The surface this nanobody covers on its target, a DUF2922 domain-containing protein from Lactobacillus, is made of one face of a helix, the strands beside it and the neighboring loops. It is largely hydrophobic, built from leucine, valine, alanine and isoleucine, with lysines and aromatic residues among them.

Target sequence: MKKVLKLKFKTAENKTSMITVRYPKENLAADVVKAAMQKIVDADSFEKNGVKVYAKIVGAEYYTTQTDDIFASDAKAE

Starting nanobody: DVQLQESGGGLVQAGGSLRLSCAASGSLLSAFMVGWWRQAPGKEREFVARILGPGNARLADSVKGRFTISIDSAENTLALQMNRLKPEDTAVYYCFALDEGEYWGQGTQVTVSS

The predicted pose of the binder on its target:
């Protein structure tokens, strides 16, 4: 299983942007996560094509995925 | 409460390197965010680098490729390795931690001469 923390934002053009935190600290309080996200928004240091990437806070979530392989091919060349 | 103390600043010629270190009174691994901000004379404090947990480091675009941020968990220190320094990197560098509150160090001066 993989567990990540997704910090969800909107760009200055109101498009979706997100930070995925691998190996997150568990049981983070909402206020702590929001304070970190506000610090990221206030930093104003991340633009792509002249558009601020982390302009608005949308929310945060723990996201857990599980993969059960049925089949996997060997990728090595002979 | 977390107390933060920076060290490693100083005067260096352009193209040179410095390594800043930040000692913490509490566990850096228990903080949600740690990082470095800097402030040049007459400017606002600006973001340099942060860590949101193991493997989740981010650098400001202006320093990407030149600076590296890391945590030494054994010594409980936050480091900023600064390579290929430019005069524009001249500033007071502040260690930052966010847990239940925001904690700042007193700052260490970095001066890059041409």
């Amino acid at each position: 299983m993989k567990k990540v923390l997704k910090l969800k934002f909107k760009t200055a053009e109101n498009k979706t942007s997100m930070i995925t935190v691998r190996y997150p600290k568990e049981n983070l309080a909402a206020d702590v996560v929001k304070a970190a996200m506000q610090k990221i928004v206030d930093a104003d240091s991340f633009e792509k094509n002249g558009v601020k990437v982390y302009a608005k806070i949308v929310g945060a979530e723990y996201y857990t995925t599980q993969t059960d392989d049925i089949f996997a091919s060997d990728a090595k060349a002979e | 409460d977390v107390q933060l103390q920076e060290s490693g600043g100083g005067l260096v010629q352009a193209g040179g390197s410095l390594r800043l270190s930040c000692a913490a009174s509490g566990s850096l691994l228990s903080a949600f965010m740690v990082g470095w901000w800097r402030q040049a004379p007459g400017k606002e404090r600006e973001f340099v680098a942060r860590i949101l947990g193991p493997g989740n480091a981010r650098l400001a675009d202006s320093v990407k490729g030149r600076f590296t941020i890391s945590i030494d968990s054994a010594e409980n220190t936050l480091a900023l390795q600064m390579n290929r320094l430019k005069p524009e990197d001249t500033a007071v560098y502040y260690c930052f931690a966010l847990d239940e509150g925001e904690y700042w160090g007193q700052g260490t001066q970095v001066t890059v001469s041409s």

Residues are numbered sequentially along each chain, not by an antibody scheme. At the start, the binder's Phe32 and Met33 in CDR1 and Phe96 and Leu98 in CDR3 lie against the helix, while CDR2 reaches a strand and a loop. Each candidate is built on the incumbent, the best design so far, and compared with it. All structures and outcomes here are predicted, not measured.

What does E102Y do in CDR3?

It is computed to be neutral, so the starting design remains the incumbent. The binder's Glu102 rests against target Lys39 and forms a salt bridge with it, whereas tyrosine keeps the contact without the charge. The binder also shifts: its Arg50 pairs with target Glu47, and its Met33 leaves target Ala36 and Ile40. Such gains and losses may cancel.

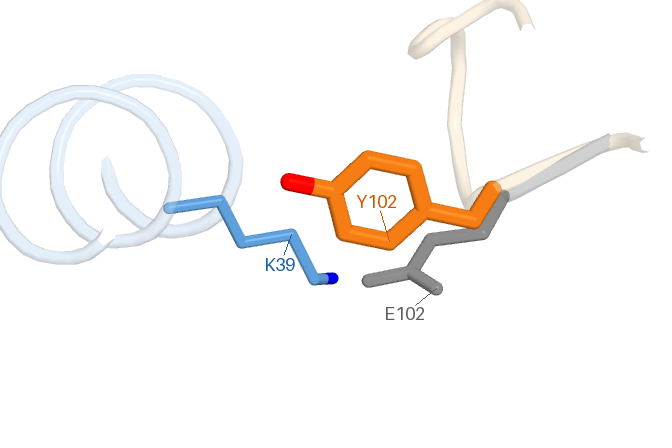
E102Y beside target Lys39, with the old binder laid onto the new pose, the old side chain gray, the new one orange and the target blue. Dashes in these pictures mark polar contacts in a single prediction; the discussion ignores those that don't recur across predictions.

How does S30A fare in CDR1?

It is expected neither to help nor to hurt, and is not kept. Serine and alanine both hydrogen-bond to target Lys25 through the binder's backbone, which suggests that the serine hydroxyl adds little.

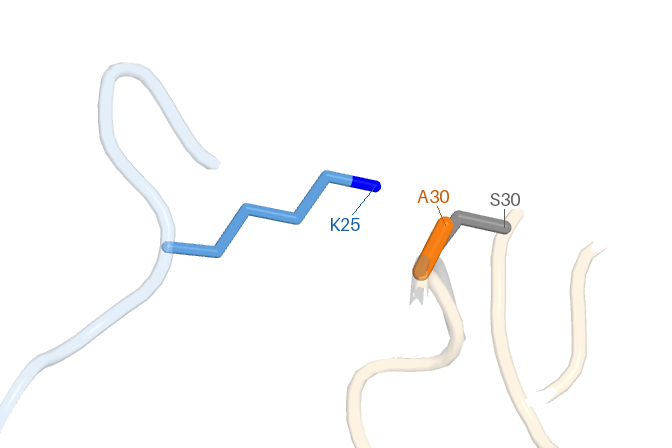
S30A with target Lys25.

What comes of D99Y in CDR3?

The predicted effect is negligible, and the incumbent stays. The binder's Asp99 forms a salt bridge with target Lys25, while tyrosine only grazes that lysine and target Ala36. In a shifted pose, the binder's Leu29 gains target Tyr23 and its Leu52 gains target Ile19, perhaps offsetting the lost bridge and some lost helix contacts.

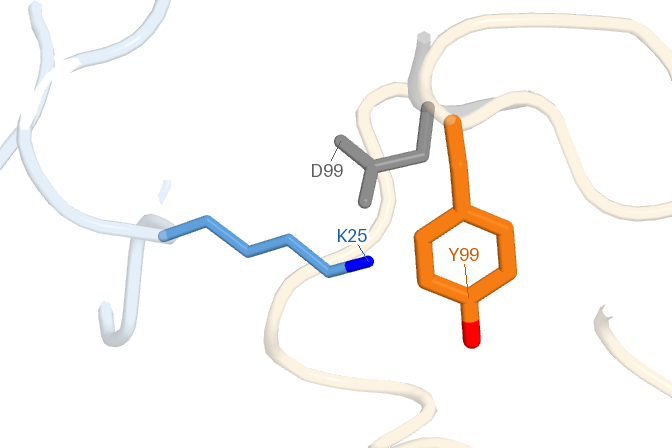
D99Y with target Lys25, the old binder overlaid on the new pose.

What if F32W enlarges the aromatic ring in CDR1?

This substitution is computed to be unfavorable and is dropped. The binder's Phe32 nestles among target Leu5, Leu28, Val32, Val33 and Ala36, a hydrophobic pocket where strand, loop and helix meet. With tryptophan the binder cannot be placed reliably, plausibly because the double ring is too large for that space.

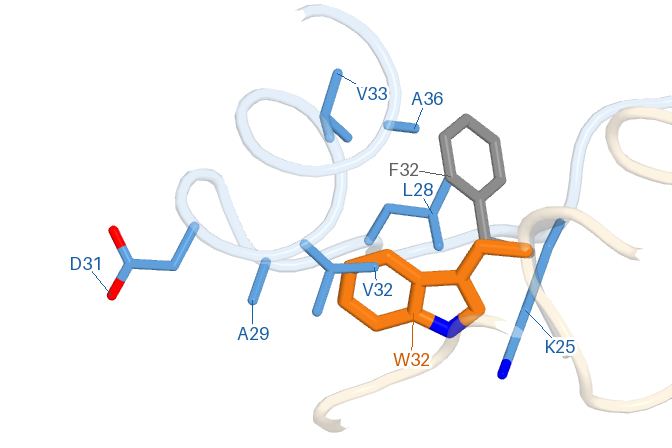
F32W laid onto the earlier pose, among target residues including Leu28, Val32, Val33 and Ala36.

What about N56T/E102A, spanning CDR2 and CDR3?

The pair is computed to make little difference, and neither substitution is retained. The binder's Asn56 only brushes target Thr20 and Val21, and threonine holds no lasting contact. Ala102 gives up the salt bridge to target Lys39. The binder moves, bringing its Leu52 against target Ile19 and Tyr54 as its Met33 leaves the helix. Again the bridge appears replaceable.

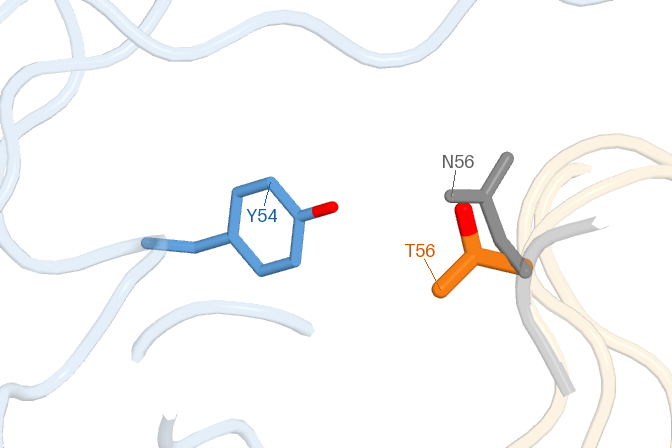
N56T with target Tyr54, the old binder overlaid on the new pose.

How does A57T/E102D compare?

No real change in binding is expected, so the incumbent stands. Binder position 57, in CDR2, has no stable contact as either alanine or threonine. Asp102 keeps the salt bridge to target Lys39, but the shorter side chain no longer lies against the lysine, a loss that seems to matter little.

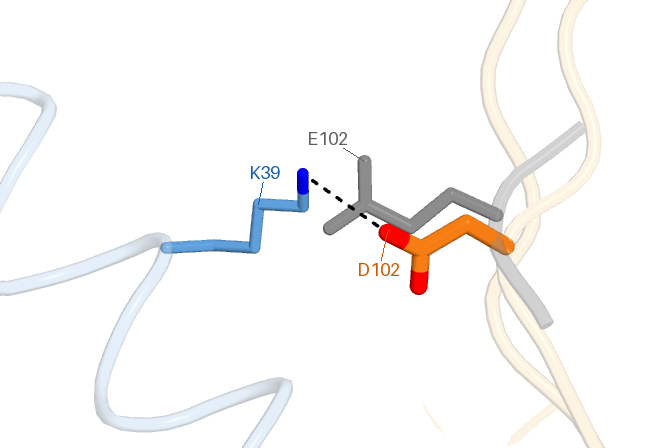
E102D with target Lys39.

What happens when S30D puts an acid in CDR1?

It is expected to help, and this candidate becomes the incumbent. The binder's backbone hydrogen bond to target Lys25 is the same before and after, so direct contacts do not explain the gain. Since alanine is neutral here, a reasonable inference is that the negative charge is attracted to the nearby lysine even without a salt bridge.

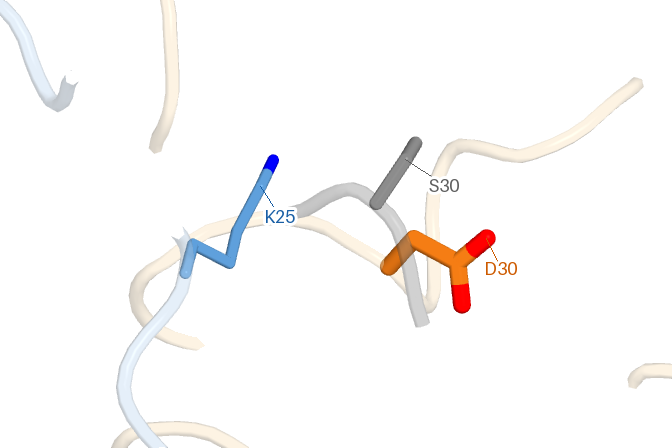
S30D with target Lys25.

What follows from M33E/R58K?

This candidate is computed to be strongly unfavorable and is discarded. In the incumbent, Met33 lies against target Ala36, Lys39 and Ile40, while Arg58 in CDR2 just reaches target Phe46. The variant has no dependable pose. Burying a carboxylate against a mostly nonpolar helix face is a likely cost, even with a lysine close by, but the two substitutions are not tested separately.

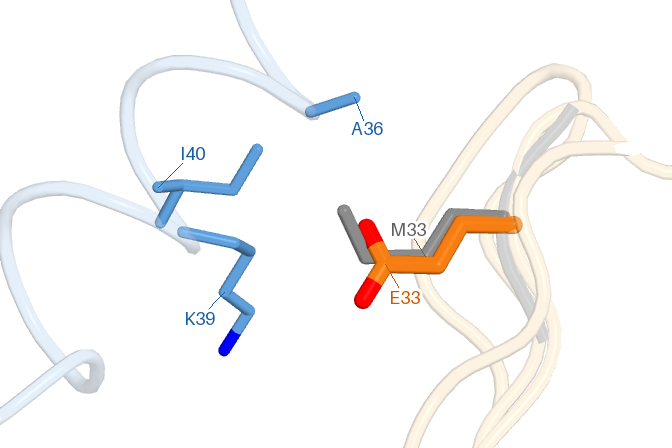
M33E laid onto the earlier pose, with target Ala36, Lys39 and Ile40.

What does replacing two CDR2 glycines, G53A/G55S, do?

The pair is computed to be favorable, and both join S30D in the incumbent. Neither glycine has a steady contact. Afterward the binder's Ala53 touches target Lys25, while its Ser55 remains free of the target. Elsewhere, binder Trp37 gains contact with target Lys39 and binder Asn56 hydrogen-bonds to the backbone of target Thr20, although binder Asp99 loses its salt bridge. Replacing flexible glycines may also steady the loop, but the credit belongs to the pair.

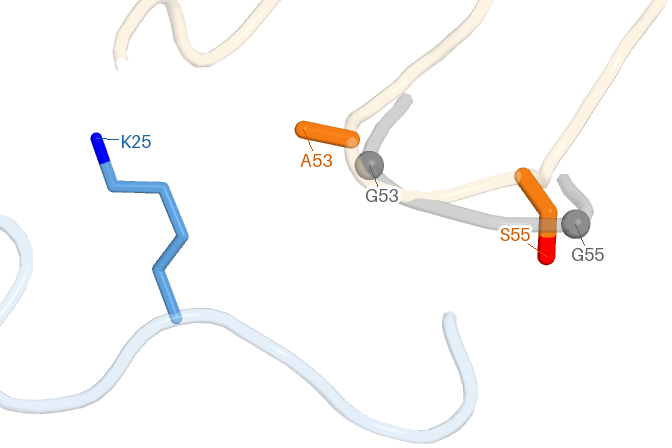
G53A/G55S with target Lys25.

And two tryptophans, L29W/L52W?

They are expected to hurt badly, and both leucines stay. The binder's Leu29 in CDR1 only skims target Lys25, while its Leu52 in CDR2 sits on target Val21 in a strand. No convincing arrangement emerges with the larger rings. Crowding against the strand or distortion of CDR1 could be responsible.

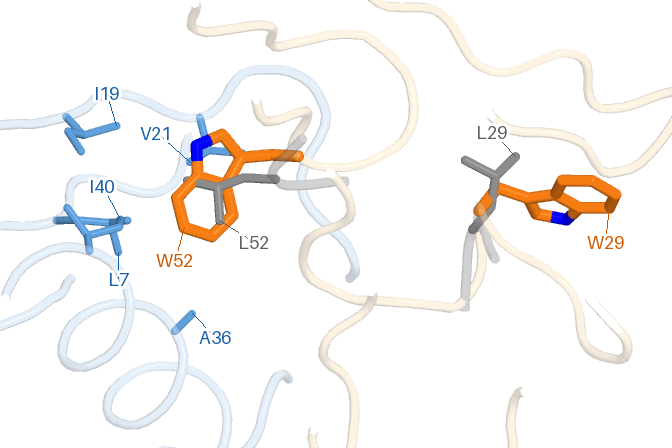
L29W/L52W with target Leu7, Ile19, Val21, Ala36 and Ile40.

What is the effect of L98I in CDR3?

It is computed to be about neutral and is not adopted. The binder's Leu98 covers target Val32, Ala35 and Ala36, whereas isoleucine covers Ala35, Ala36 and Lys39, a little farther along the helix. Binder Met33 also loses target Ile40. The small alanines seem to accommodate either branched hydrophobic side chain.

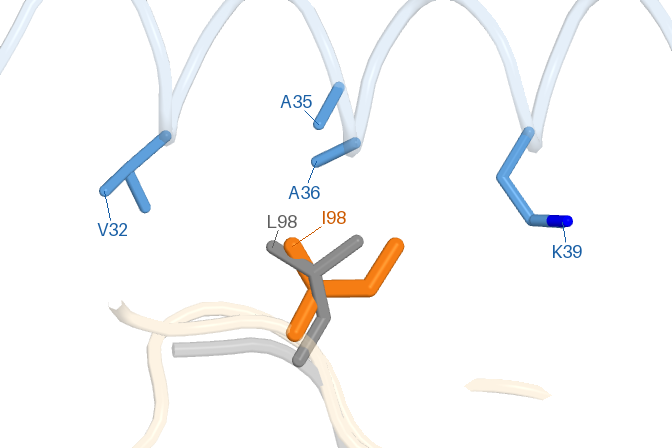
L98I with target Val32, Ala35, Ala36 and Lys39.

How does the binder take L29V?

The substitution is computed to be highly unfavorable, so the incumbent is unchanged. Binder Leu29 has only a glancing contact with target Lys25, yet valine leaves the complex without a reliable pose. The contacts do not explain this. Leucine may support the CDR1 shape that presents the binder's Phe32 and Met33.

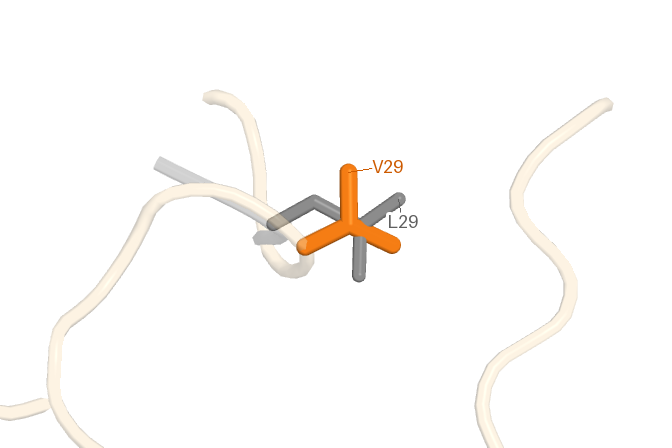
L29V laid onto the earlier pose, with no target residue close enough to draw.

What if F32E exchanges the CDR1 ring for an acid?

This is expected to hurt severely and is rejected. Phenylalanine fills the pocket lined by target Leu5, Leu28, Val32, Val33 and Ala36, and with glutamate the binder's placement becomes uncertain. A carboxylate would have to shed water without finding a charged partner among those side chains, which probably accounts for the loss.

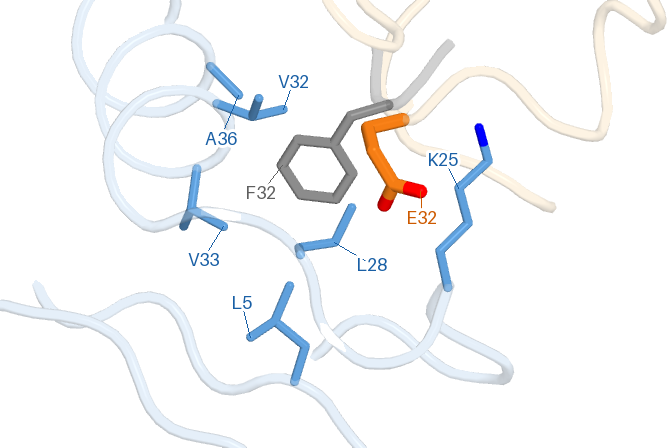
F32E with target Leu5, Lys25, Leu28, Val32, Val33 and Ala36.

What about R50K in CDR2?

It is computed to be very unfavorable, and arginine stays. The binder's Arg50 leans on target Ile40, while the lysine variant yields no trustworthy pose. Positive charge alone is apparently insufficient. Arginine's reach or its flat guanidinium group may matter, either against the helix or within the nanobody.

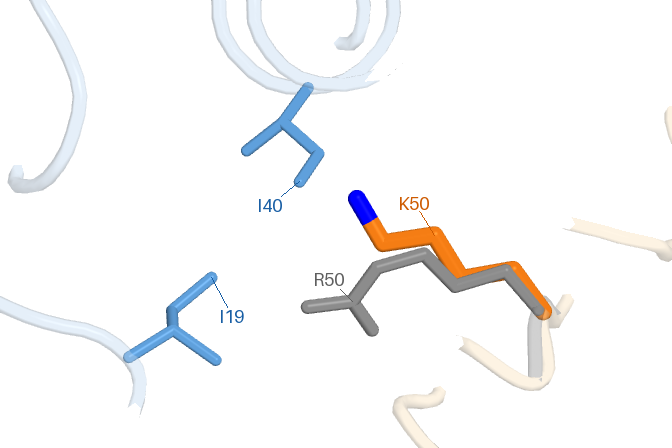
R50K laid onto the earlier pose, with target Ile19 and Ile40.

Where does A31E/F96W lead?

Together these are expected to hurt greatly, and neither is kept. Binder Ala31 in CDR1 scarcely meets target Lys25, and binder Phe96 in CDR3 lies against target Lys39. The variant cannot be positioned with confidence. Tryptophan might crowd the helix, or glutamate might disturb CDR1, and this candidate cannot tell the two apart.

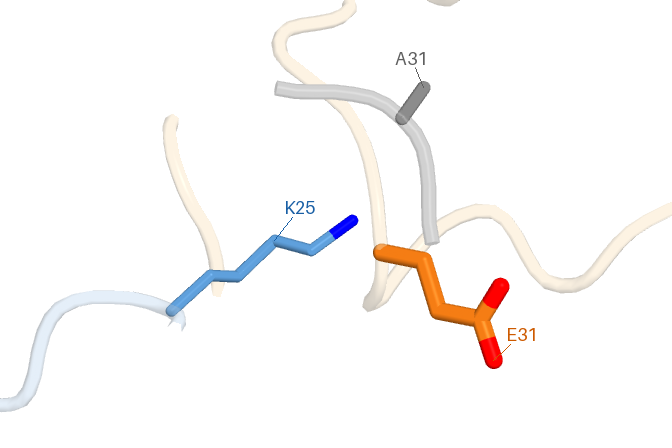
A31E laid onto the earlier pose, with target Lys25.

What does L59Q do in CDR2?

It is computed to be favorable and is carried into the incumbent. Leucine and glutamine alike make only slight contact with target Phe46, while elsewhere binder Asp99 regains its salt bridge with target Lys25. Local contacts offer no clear cause, though a polar side chain may suit this peripheral position better.

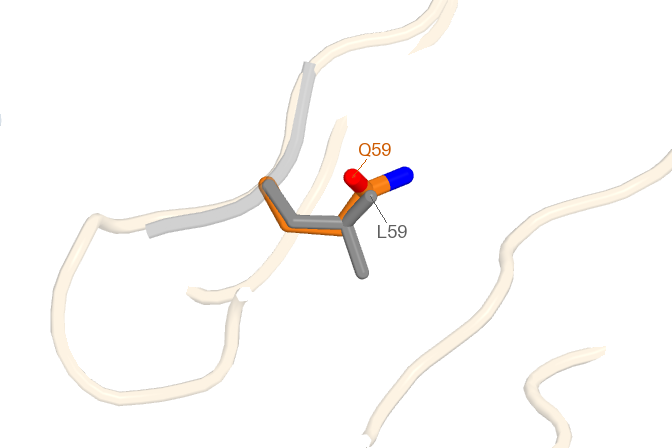
L59Q, with no target residue close enough to draw.

How does F32Q/F96I turn out?

The pair is expected to hurt a great deal and is set aside. It removes the binder's rings from both the hydrophobic pocket and target Lys39, and no well-defined pose remains. Polar glutamine is probably a poor match for the pocket, in line with the other substitutions at binder position 32, but F96I may contribute too.

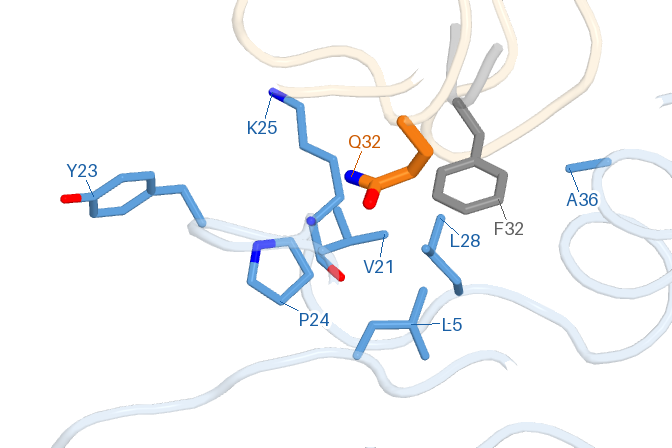
F32Q with target residues including Leu5, Val21, Leu28 and Ala36.

What happens when D30R reverses a charge in CDR1?

The reversal is computed to be strongly unfavorable, so aspartate stays. In place of the backbone hydrogen bond to target Lys25, arginine lies against target Tyr23 and Lys25 and hydrogen-bonds to the backbone of target Pro24. The binder shifts and picks up other contacts, but its Phe32 loses target Val32 and its Met33 loses target Ala36 and Lys39. Repulsion from target Lys25 would fit the whole series, with aspartate ahead of serine and alanine and arginine behind them. The added contacts apparently cannot make up for a looser hold on the helix.

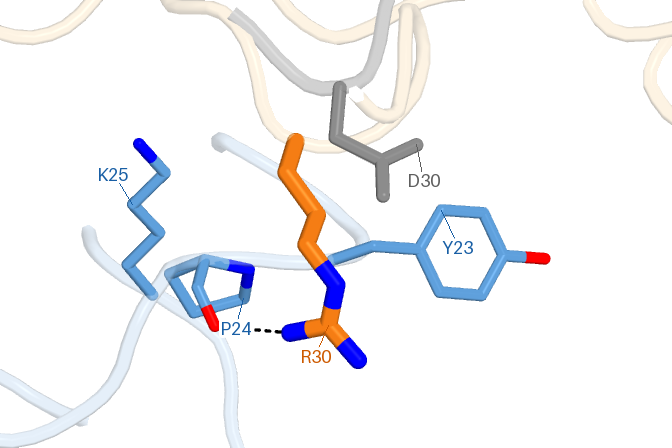
D30R with target Tyr23, Pro24 and Lys25, the old binder overlaid on the new pose.

The best design overall carries S30D/G53A/G55S/L59Q. It is computed to be far more favorable than the start, and its interface is predicted with confidence.

Final nanobody: DVQLQESGGGLVQAGGSLRLSCAASGSLLDAFMVGWWRQAPGKEREFVARILAPSNARQADSVKGRFTISIDSAENTLALQMNRLKPEDTAVYYCFALDEGEYWGQGTQVTVSS

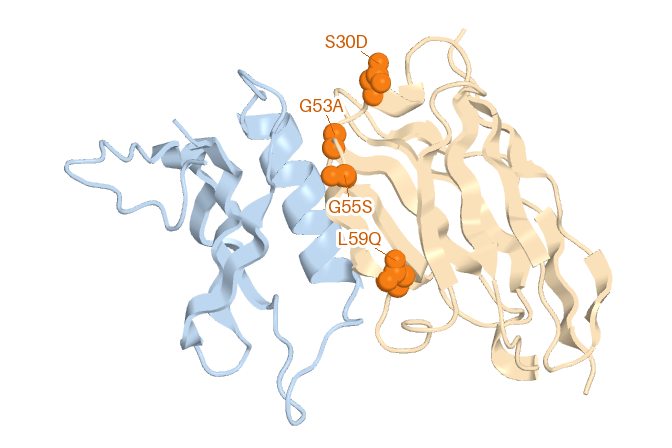
The whole final complex, with the target pale blue, the binder pale orange and the side chains of S30D/G53A/G55S/L59Q as orange spheres.

What, then, does this target want from a binder?

The predictions favor a closely fitted hydrophobic center. The binder's Phe32 fills the pocket, its Met33, Trp37, Phe96 and Leu98 cover the helix, its Phe47 meets target Ala43 and Phe46, and its Leu52 rests on target Val21. Isoleucine serves about as well at binder position 98, but Leu29 and Arg50 are best left alone, since even conservative replacements are expected to hurt badly.

Around that center, the predictions favor an acid at binder position 30 near target Lys25, alanine and serine together at 53 and 55, and glutamine at 59. The salt bridges from binder Asp99 and Glu102 each appear replaceable. The predictions argue against a larger ring or an acid at binder position 32 and against arginine at 30. With less certainty, because these come only in pairs, they also disfavor glutamine at 32, an acid at 33 and tryptophan at 29, 52 or 96.